Researcher: The target is an ATPase from Nitrospiraceae.

Target sequence: MTIVVIGPETLRLGFESGGAEFVSTDTPQEALQRVLESSSKEGVGILLVASMFAQPIQTELDLIRATRPLPLILEIPDFEVKPREQSEWLSSITAIFGIKVS

Starting minibinder: DIEEELSEIAVYALLHAIPKVFNDEKISEEQRVELIKALQAFVEKLIKKNPNNEYKKELKAIAKRLKKYLKKYEKKKKKKK

Backbone model:
Amino acid sequence: MTIVVIGPETLRLGFESGGAEFVSTDTPQEALQRVLESSSKEGVGILLVASMFAQPIQTELDLIRATRPLPLILEIPDFEVKPREQSEWLSSITAIFGIKVS
Amino acid sequence: DIEEELSEIAVYALLHAIPKVFNDEKISEEQRVELIKALQAFVEKLIKKNPNNEYKKELKAIAKRLKKYLKKYEKKKKKKK
Repeated sequence: MTIVVIGPETLRLGFESGGAEFVSTDTPQEALQRVLESSSKEGVGILLVASMFAQPIQTELDLIRATRPLPLILEIPDFEVKPREQSEWLSSITAIFGIKVS
Repeated sequence: DIEEELSEIAVYALLHAIPKVFNDEKISEEQRVELIKALQAFVEKLIKKNPNNEYKKELKAIAKRLKKYLKKYEKKKKKKK
């Protein structure tokens, strides 16, 4: 299964360096079209959609989520709004995995 | 700075994606395992392609936990034979 990222071009390098397929979009409507296309493809497991595009189309994303278990359609930040503190990331990792980070 | 920013984006995405994959109630265990394999491959490639990133220790810890989960599943699957 693959990871597909739909978002502004600024996210491409971060996600392609991990081997994800990246799809650049400029509008929420374009993003919705690419979500529908990616959801129809065989082998797409996780579909990450940048907040700027996901928020205006949440109703449509919810309809897609209701029709099939995969791909998991997840909203991610577009990094114009970063978390305030790195400690939020460390706390989340610790809570999920019990990992101590010095 | 580009490598640090790339690592932050990737780590933040992992923090959002991993809990959703583990907690999703609509997917089968087999589907969940396949998603976790994809996440593990993503984490390992991020580490390889960004060797000086600030979050290398965290990414390695995440990769280790995902691998542990996959090993537990393979052991469980063998018992069903």

All structures and binding effects here are computed, and none has been tested by experiment.

The first mutant is A13Q+A41Q+F42V+L46T. Binder Ala13, in helix 1, touches target Phe15. In helix 2, Ala41 grazes target Gly18, Phe42 covers target Ile3, Phe15, Gly18 and Ala20, and Leu46 meets target Ser17 and Gly18. What happens?

Modeller: It gives a predicted loss. Gln13 adds target Ile76 and a hydrogen bond to the Pro77 backbone, but Val42 keeps only target Gly18, which Thr46 hardly reaches. Thinner packing along helix 2 may outweigh the new bond.

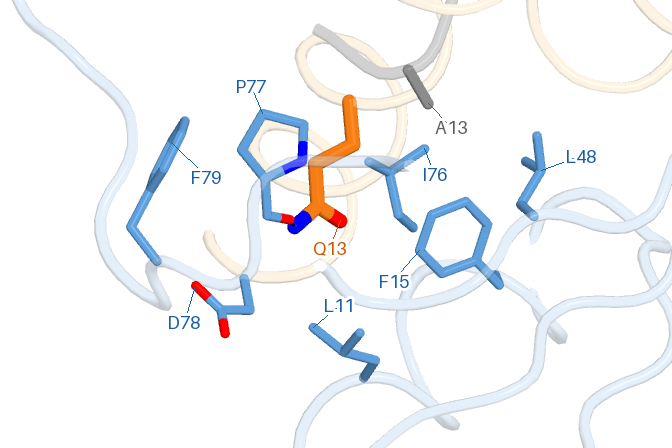
A13Q near target Phe15, Ile76 and Pro77, with the old side chain gray, the new one orange and target residues blue. Throughout, dashed lines are the polar contacts of just the one model drawn; only those that persist from model to model count as bonds in the text.

Researcher: What about E54D+Y55F+R65F? In a binder loop, Glu54 has no lasting contact and Tyr55 touches target Gln86 and Trp89. Arg65, in helix 3, lies against target Phe97 and Ile99.

Modeller: Predicted binding is about unchanged. Neither loop residue holds a contact, and Phe65 keeps only target Phe97, suggesting that the tyrosine's contacts contribute little.

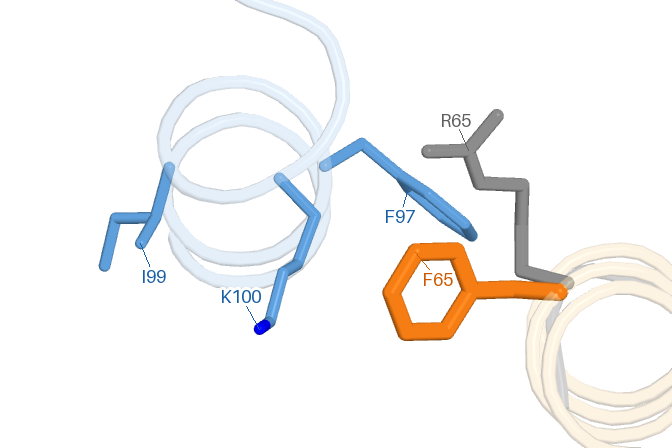
R65F beside target Phe97, Ile99 and Lys100.

Researcher: Y12H+K20P+R65Y changes binder Arg65 again, plus Tyr12 and Lys20 in helix 1, which touch target Pro77 and Leu74 respectively.

Modeller: The prediction stays level. His12 meets target Phe79, Pro20 keeps target Leu74, and Tyr65 keeps target Phe97. Proline usually strains a helix, but may be tolerated this near the end of one.

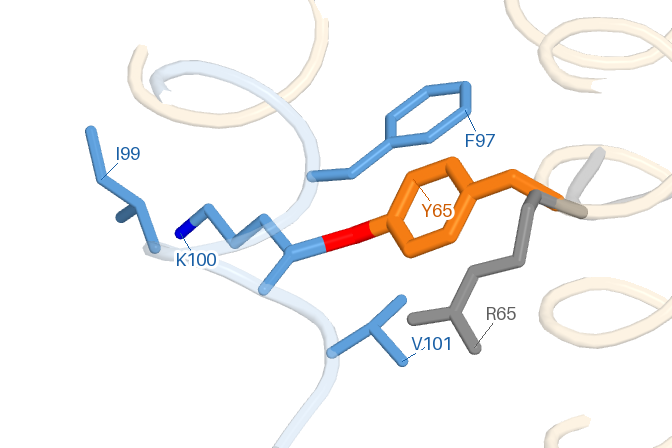
R65Y with target Phe97, Ile99 and Val101.

Researcher: And E54M alone, at the binder loop position without a steady partner?

Modeller: There is no appreciable predicted change. Methionine finds no partner either, so its hydrophobic surface probably goes unused.

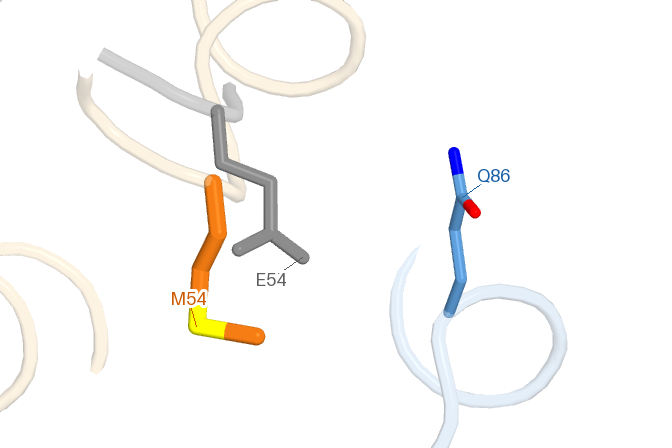
E54M shown with target Gln86.

Researcher: How does I9Y+A17L+I62K fare? In helix 1, Ile9 sits against target Leu11, Phe15 and Phe79, and Ala17 brushes target Leu74. Ile62, in helix 3, touches target Ile93.

Modeller: A loss is predicted, and the binder shifts. Tyr9 trades target Phe15 for Trp89 and a hydrogen bond to the Pro77 backbone, Leu17 reaches target Leu48 and Leu74, and Lys62 holds no contact. Added bulk on helix 1 may displace the binder, though no mutation is isolated.

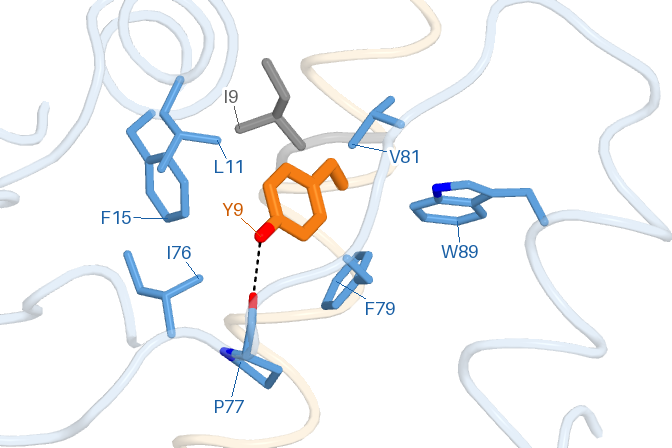
I9Y among target Leu11, Phe15, Pro77, Phe79 and Trp89.

Researcher: Next is E8F+L46R+I62Q+L66D. Glu8, in helix 1, grazes target Lys82, and Leu46 covers target Ser17 and Gly18. In helix 3, Ile62 and Leu66 touch target Ile93 and Phe97 respectively.

Modeller: This is also a predicted loss with a shifted pose. Phe8 finds target Leu90 and Arg46 hydrogen-bonds to target Ser17, but binder Asn50 loses its bond to that serine, and Gln62 and Asp66 disengage. Polar side chains plausibly suit the target's hydrophobic helix poorly.

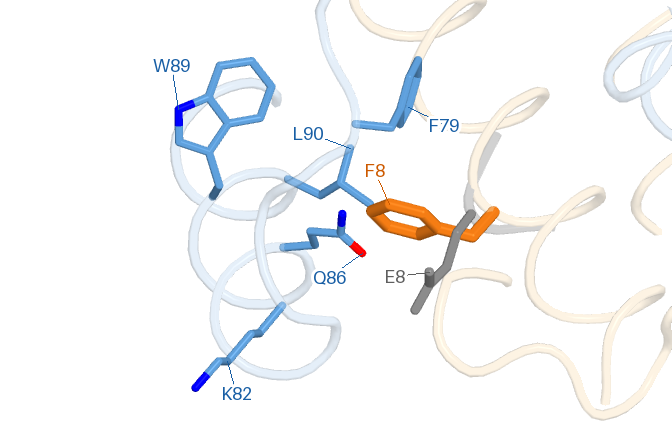
E8F with target Lys82, Trp89 and Leu90.

Researcher: What does A10V do? Binder Ala10, in helix 1, only just reaches target Gly14.

Modeller: It brings a predicted gain and becomes the reference, the design that further mutations build on. Val10 rests against target Gly14 and Phe15. Glycine leaves a hollow on a helix surface, and valine's extra methyl groups probably fill it.

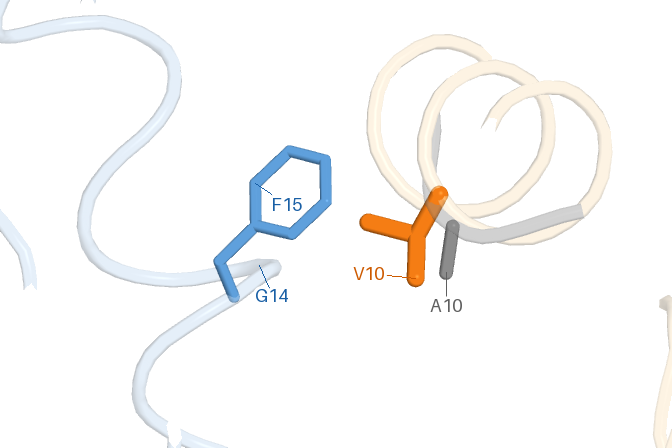
A10V facing target Gly14 and Phe15.

Researcher: And A61T, where the helix 3 alanine touches target Ile99?

Modeller: The prediction is close to the reference. Thr61 has no persistent contact, so that touch seems dispensable.

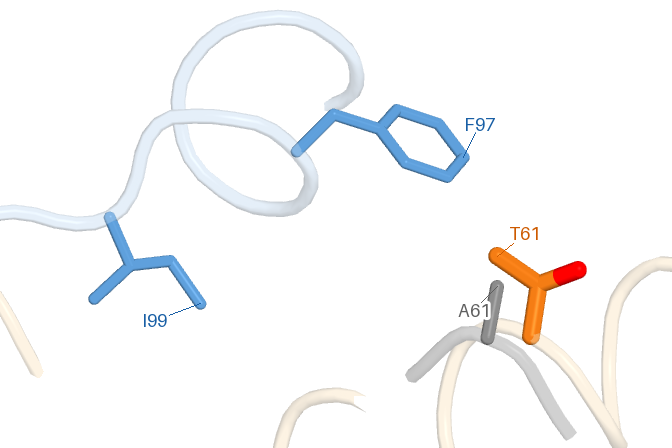
A61T near target Phe97 and Ile99.

Researcher: Consider V11A+E34I+L39Y+F42Y. Val11, in helix 1, currently lacks a steady contact. Along helix 2, Glu34 touches target Met1, Leu39 touches target Ile46, and Phe42 covers target Ile3, Phe15, Gly18 and Ala20.

Modeller: The predicted loss is large. The binder cannot be placed reliably, so its new contacts are unknown. The two tyrosines may crowd a snug hydrophobic site or bury unpaired hydroxyls, but that is conjecture.

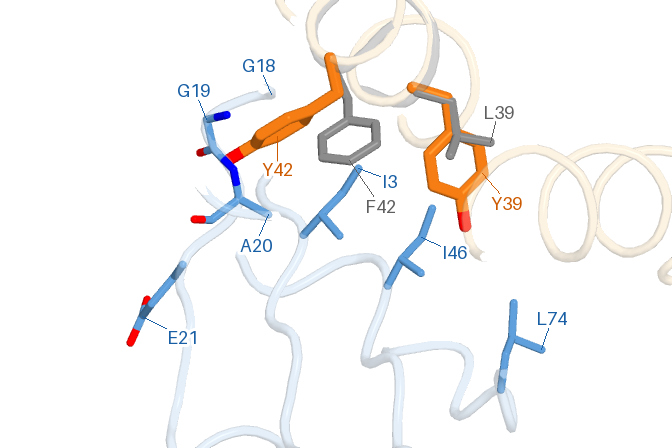
F42Y and L39Y laid onto the earlier design's pose, near target Ile3, Gly18, Ala20 and Ile46.

Researcher: I9V+A17D+F22W lies wholly in helix 1. Ile9 contacts target Leu11, Asp78 and Phe79, Ala17 skims target Leu48 and Leu74, and Phe22 meets target Phe97.

Modeller: Neither gain nor loss is predicted. Val9 keeps only target Phe79, Asp17 touches target Leu74, and Trp22 stays on target Phe97. These positions appear to allow some variation, unless opposing effects cancel.

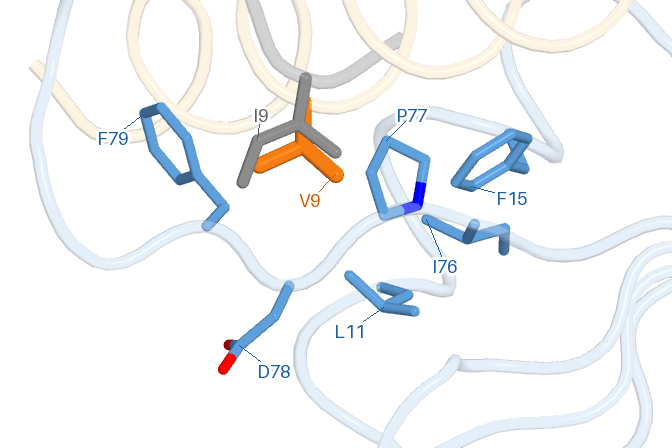
I9V beside target Leu11, Asp78 and Phe79.

Researcher: What about F42V alone, replacing the helix 2 ring that spans target Ile3, Phe15, Gly18 and Ala20?

Modeller: That produces a large predicted loss. Val42 reaches only target Gly18, and the hydrogen bond from binder Asn50 to target Ser17 disappears. The ring likely anchors helix 2 by lying over the small glycine and alanine while reaching the larger hydrophobic residues. Valine seems too short to do both.

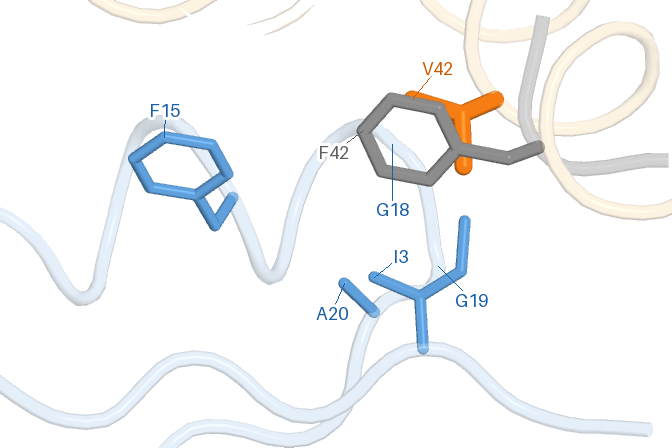
F42V with target Ile3, Phe15, Gly18 and Ala20.

Researcher: Next comes E5K+Y12E+P19K+K26R. In helix 1, Glu5 touches target Phe79 and forms a salt bridge with target Lys82, Tyr12 meets target Pro77, Gln86 and Leu90, and Pro19 meets target Ile93 and Phe97. Lys26, in the following loop, rests on target Pro69.

Modeller: Together they give a predicted gain, and all four enter the reference. Lys5 keeps target Phe79 without the salt bridge, Glu12 touches target Pro77 and Trp89, and Lys19 grazes target Ser92. Arg26 keeps target Pro69 and hydrogen-bonds to the target backbone at Arg65 and Arg68. Those bonds may help, as may removing a helical proline, but the credit cannot be divided.

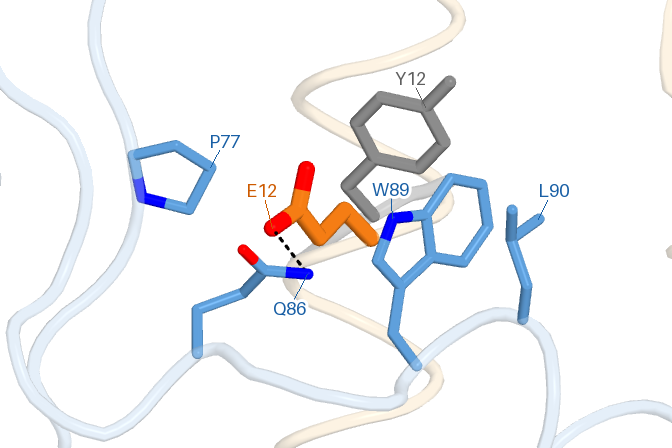
Y12E among target Pro77, Gln86, Trp89 and Leu90.

Researcher: How about V10G+E34Y+N50D+R65K? Across the three helices, Val10 sits on target Gly14 and Phe15, Glu34 on target Met1, and binder Arg65 on target Phe97. Loop residue Asn50 hydrogen-bonds to target Ser17.

Modeller: Predicted binding suffers a large loss. Gly10 scarcely reaches target Phe15 and Asp50 loses the bond, while Tyr34 keeps target Met1 and Lys65 touches target Ile93 and Phe97. Given the earlier A10V result, an emptied hollow at position 10 is a likely cause, and the missing bond may add to it.

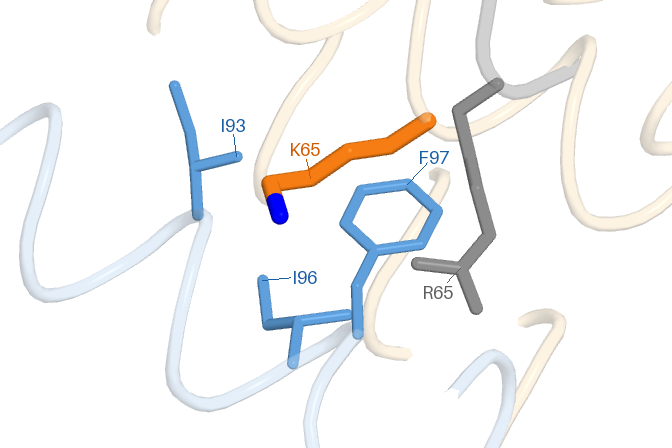
R65K beside target Ile93, Ile96 and Phe97.

Researcher: And I2M+V11L+Y55F? In helix 1, Ile2 lightly touches target Phe79, as Val11 does target Trp89. Loop residue Tyr55 now has no stable partner.

Modeller: This comes out about even in the prediction. Met2 settles against target Phe79, while Leu11 and Phe55 hold no contact. Extra packing at the helix tip apparently adds little.

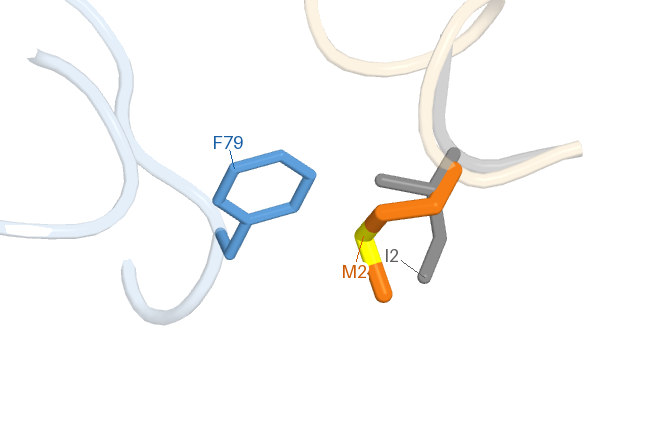
I2M next to target Phe79.

Researcher: What does K45N do, where the helix 2 lysine lies on target Gly18?

Modeller: Predicted affinity hardly moves. Asn45 keeps the contact and hydrogen-bonds to that glycine's backbone, perhaps merely replacing a bond to water.

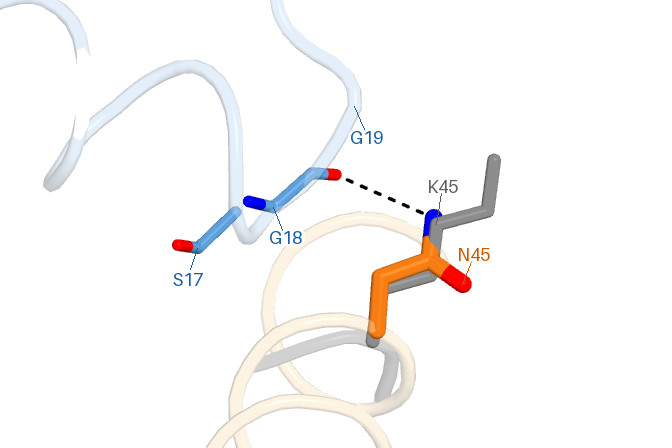
K45N with target Ser17, Gly18 and Gly19.

Researcher: And A13E? This helix 1 alanine now sits against target Phe15 and Ile76.

Modeller: The result is a predicted loss. Glu13 keeps both and adds target Leu48, but binder Ile9 loses target Leu11 and Phe15. A longer, polar side chain probably fits badly in this hydrophobic spot, which is consistent with the mutant containing A13Q.

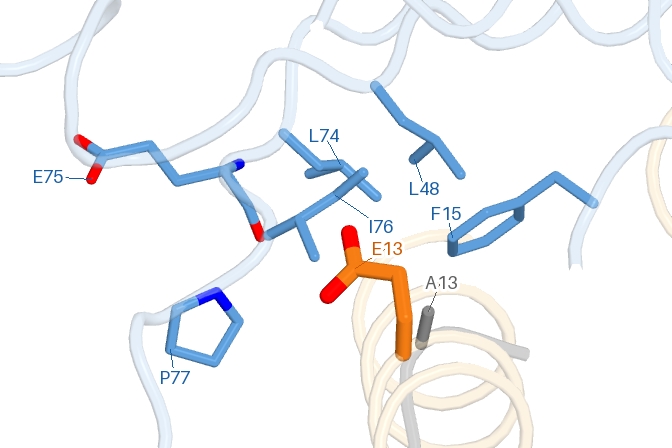
A13E among target Phe15, Leu48 and Ile76.

Researcher: Take V11L+H16I+A41K. In helix 1, Val11 brushes target Trp89 and His16 hydrogen-bonds to the backbone of target Glu75. Ala41, in helix 2, grazes target Gly18.

Modeller: A gain is predicted, and this mutant becomes the reference. Leu11 lies against target Trp89, Ile16 exchanges the bond for contact with target Leu74, and Lys41 still only skims target Gly18. Better hydrophobic packing is plausible. V11L also appeared in a neutral mutant, which hints at Ile16 or the combination without isolating either.

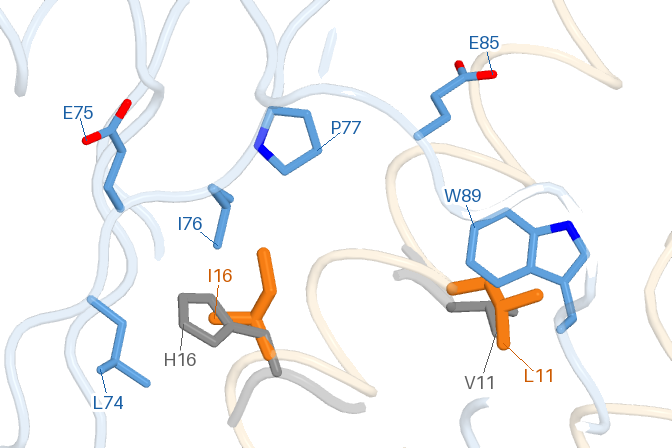
H16I and V11L with target Leu74, Glu75 and Trp89.

Researcher: What about L35R+L46Y+N50V? In helix 2, Leu35 nestles among target Met1, Gly45, Ile46, Leu70 and Leu72, and Leu46 covers target Ser17 and Gly18. Loop residue Asn50 bonds to that serine.

Modeller: It shows a large predicted loss. Arg35 hydrogen-bonds to the backbone of target Arg65 but retains only Leu72 from the target cluster. Tyr46 hardly meets target Gly18, and Val50 has no steady contact. A charge in a hydrophobic pocket and the release of target Ser17 could both contribute.

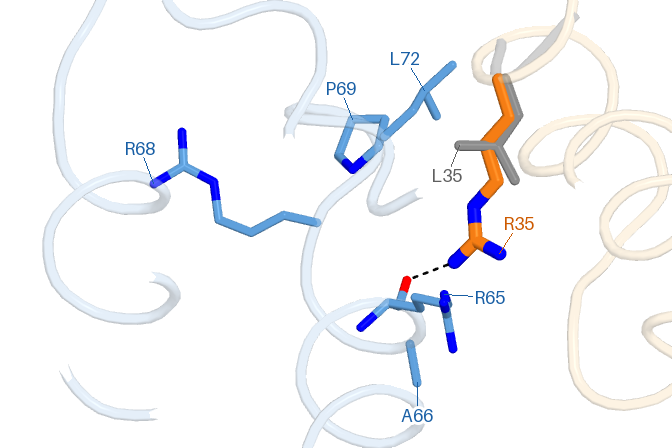
L35R, with the old binder laid onto the new pose, near target Arg65, Pro69 and Leu72.

Researcher: And A17G, where the helix 1 alanine just reaches target Leu48 and Leu74?

Modeller: The prediction is essentially unchanged, so the reference stands. Gly17 still grazes target Leu74, and the missing methyl group probably contributes little.

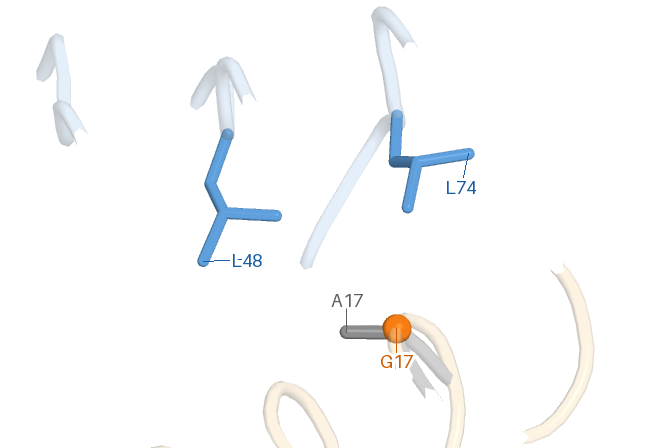
A17G beside target Leu48 and Leu74.

Researcher: Which design is best overall?

Modeller: The one carrying E5K+A10V+V11L+Y12E+H16I+P19K+K26R+A41K. It shows a large predicted gain over the start, with a confidently modelled interface.

Final sequence: DIEEKLSEIVLEALLIAIKKVFNDERISEEQRVELIKALQKFVEKLIKKNPNNEYKKELKAIAKRLKKYLKKYEKKKKKKK

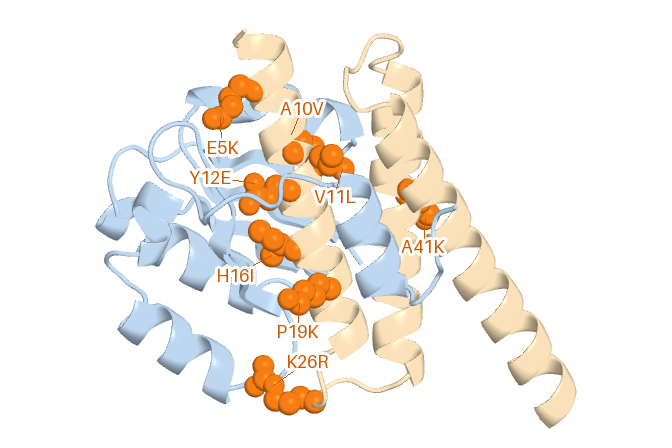
The whole final complex, with the target pale blue, the binder pale orange and side chains that differ from the start as orange spheres.

Researcher: What does this target want from a binder?

Modeller: The predictions favor closely fitted hydrophobic side chains around target Gly14, Phe15 and Gly18. Single mutations give the clearest evidence: phenylalanine over valine at binder position 42, valine over alanine at 10, and alanine over glutamate at 13.

Combined mutants suggest, less firmly, keeping binder Leu35 in the pocket by target Ile46 and Leu72, and binder Leu46 and Asn50 at target Ser17. They are also compatible with a benefit from binder Ile16 on target Leu74, Leu11 on target Trp89, Arg26 reaching the target backbone, and hydrophobic residues facing target Ile93 and Phe97. Binder positions 17, 45, 54, 55, 61 and 65 each accept some substitution with little predicted effect.

The predictions disfavor shrinking binder positions 10 or 42, putting long polar or charged residues at 13 or 35, and possibly placing tyrosines at 39 and 42. A new hydrogen bond is not expected to make up for lost hydrophobic packing.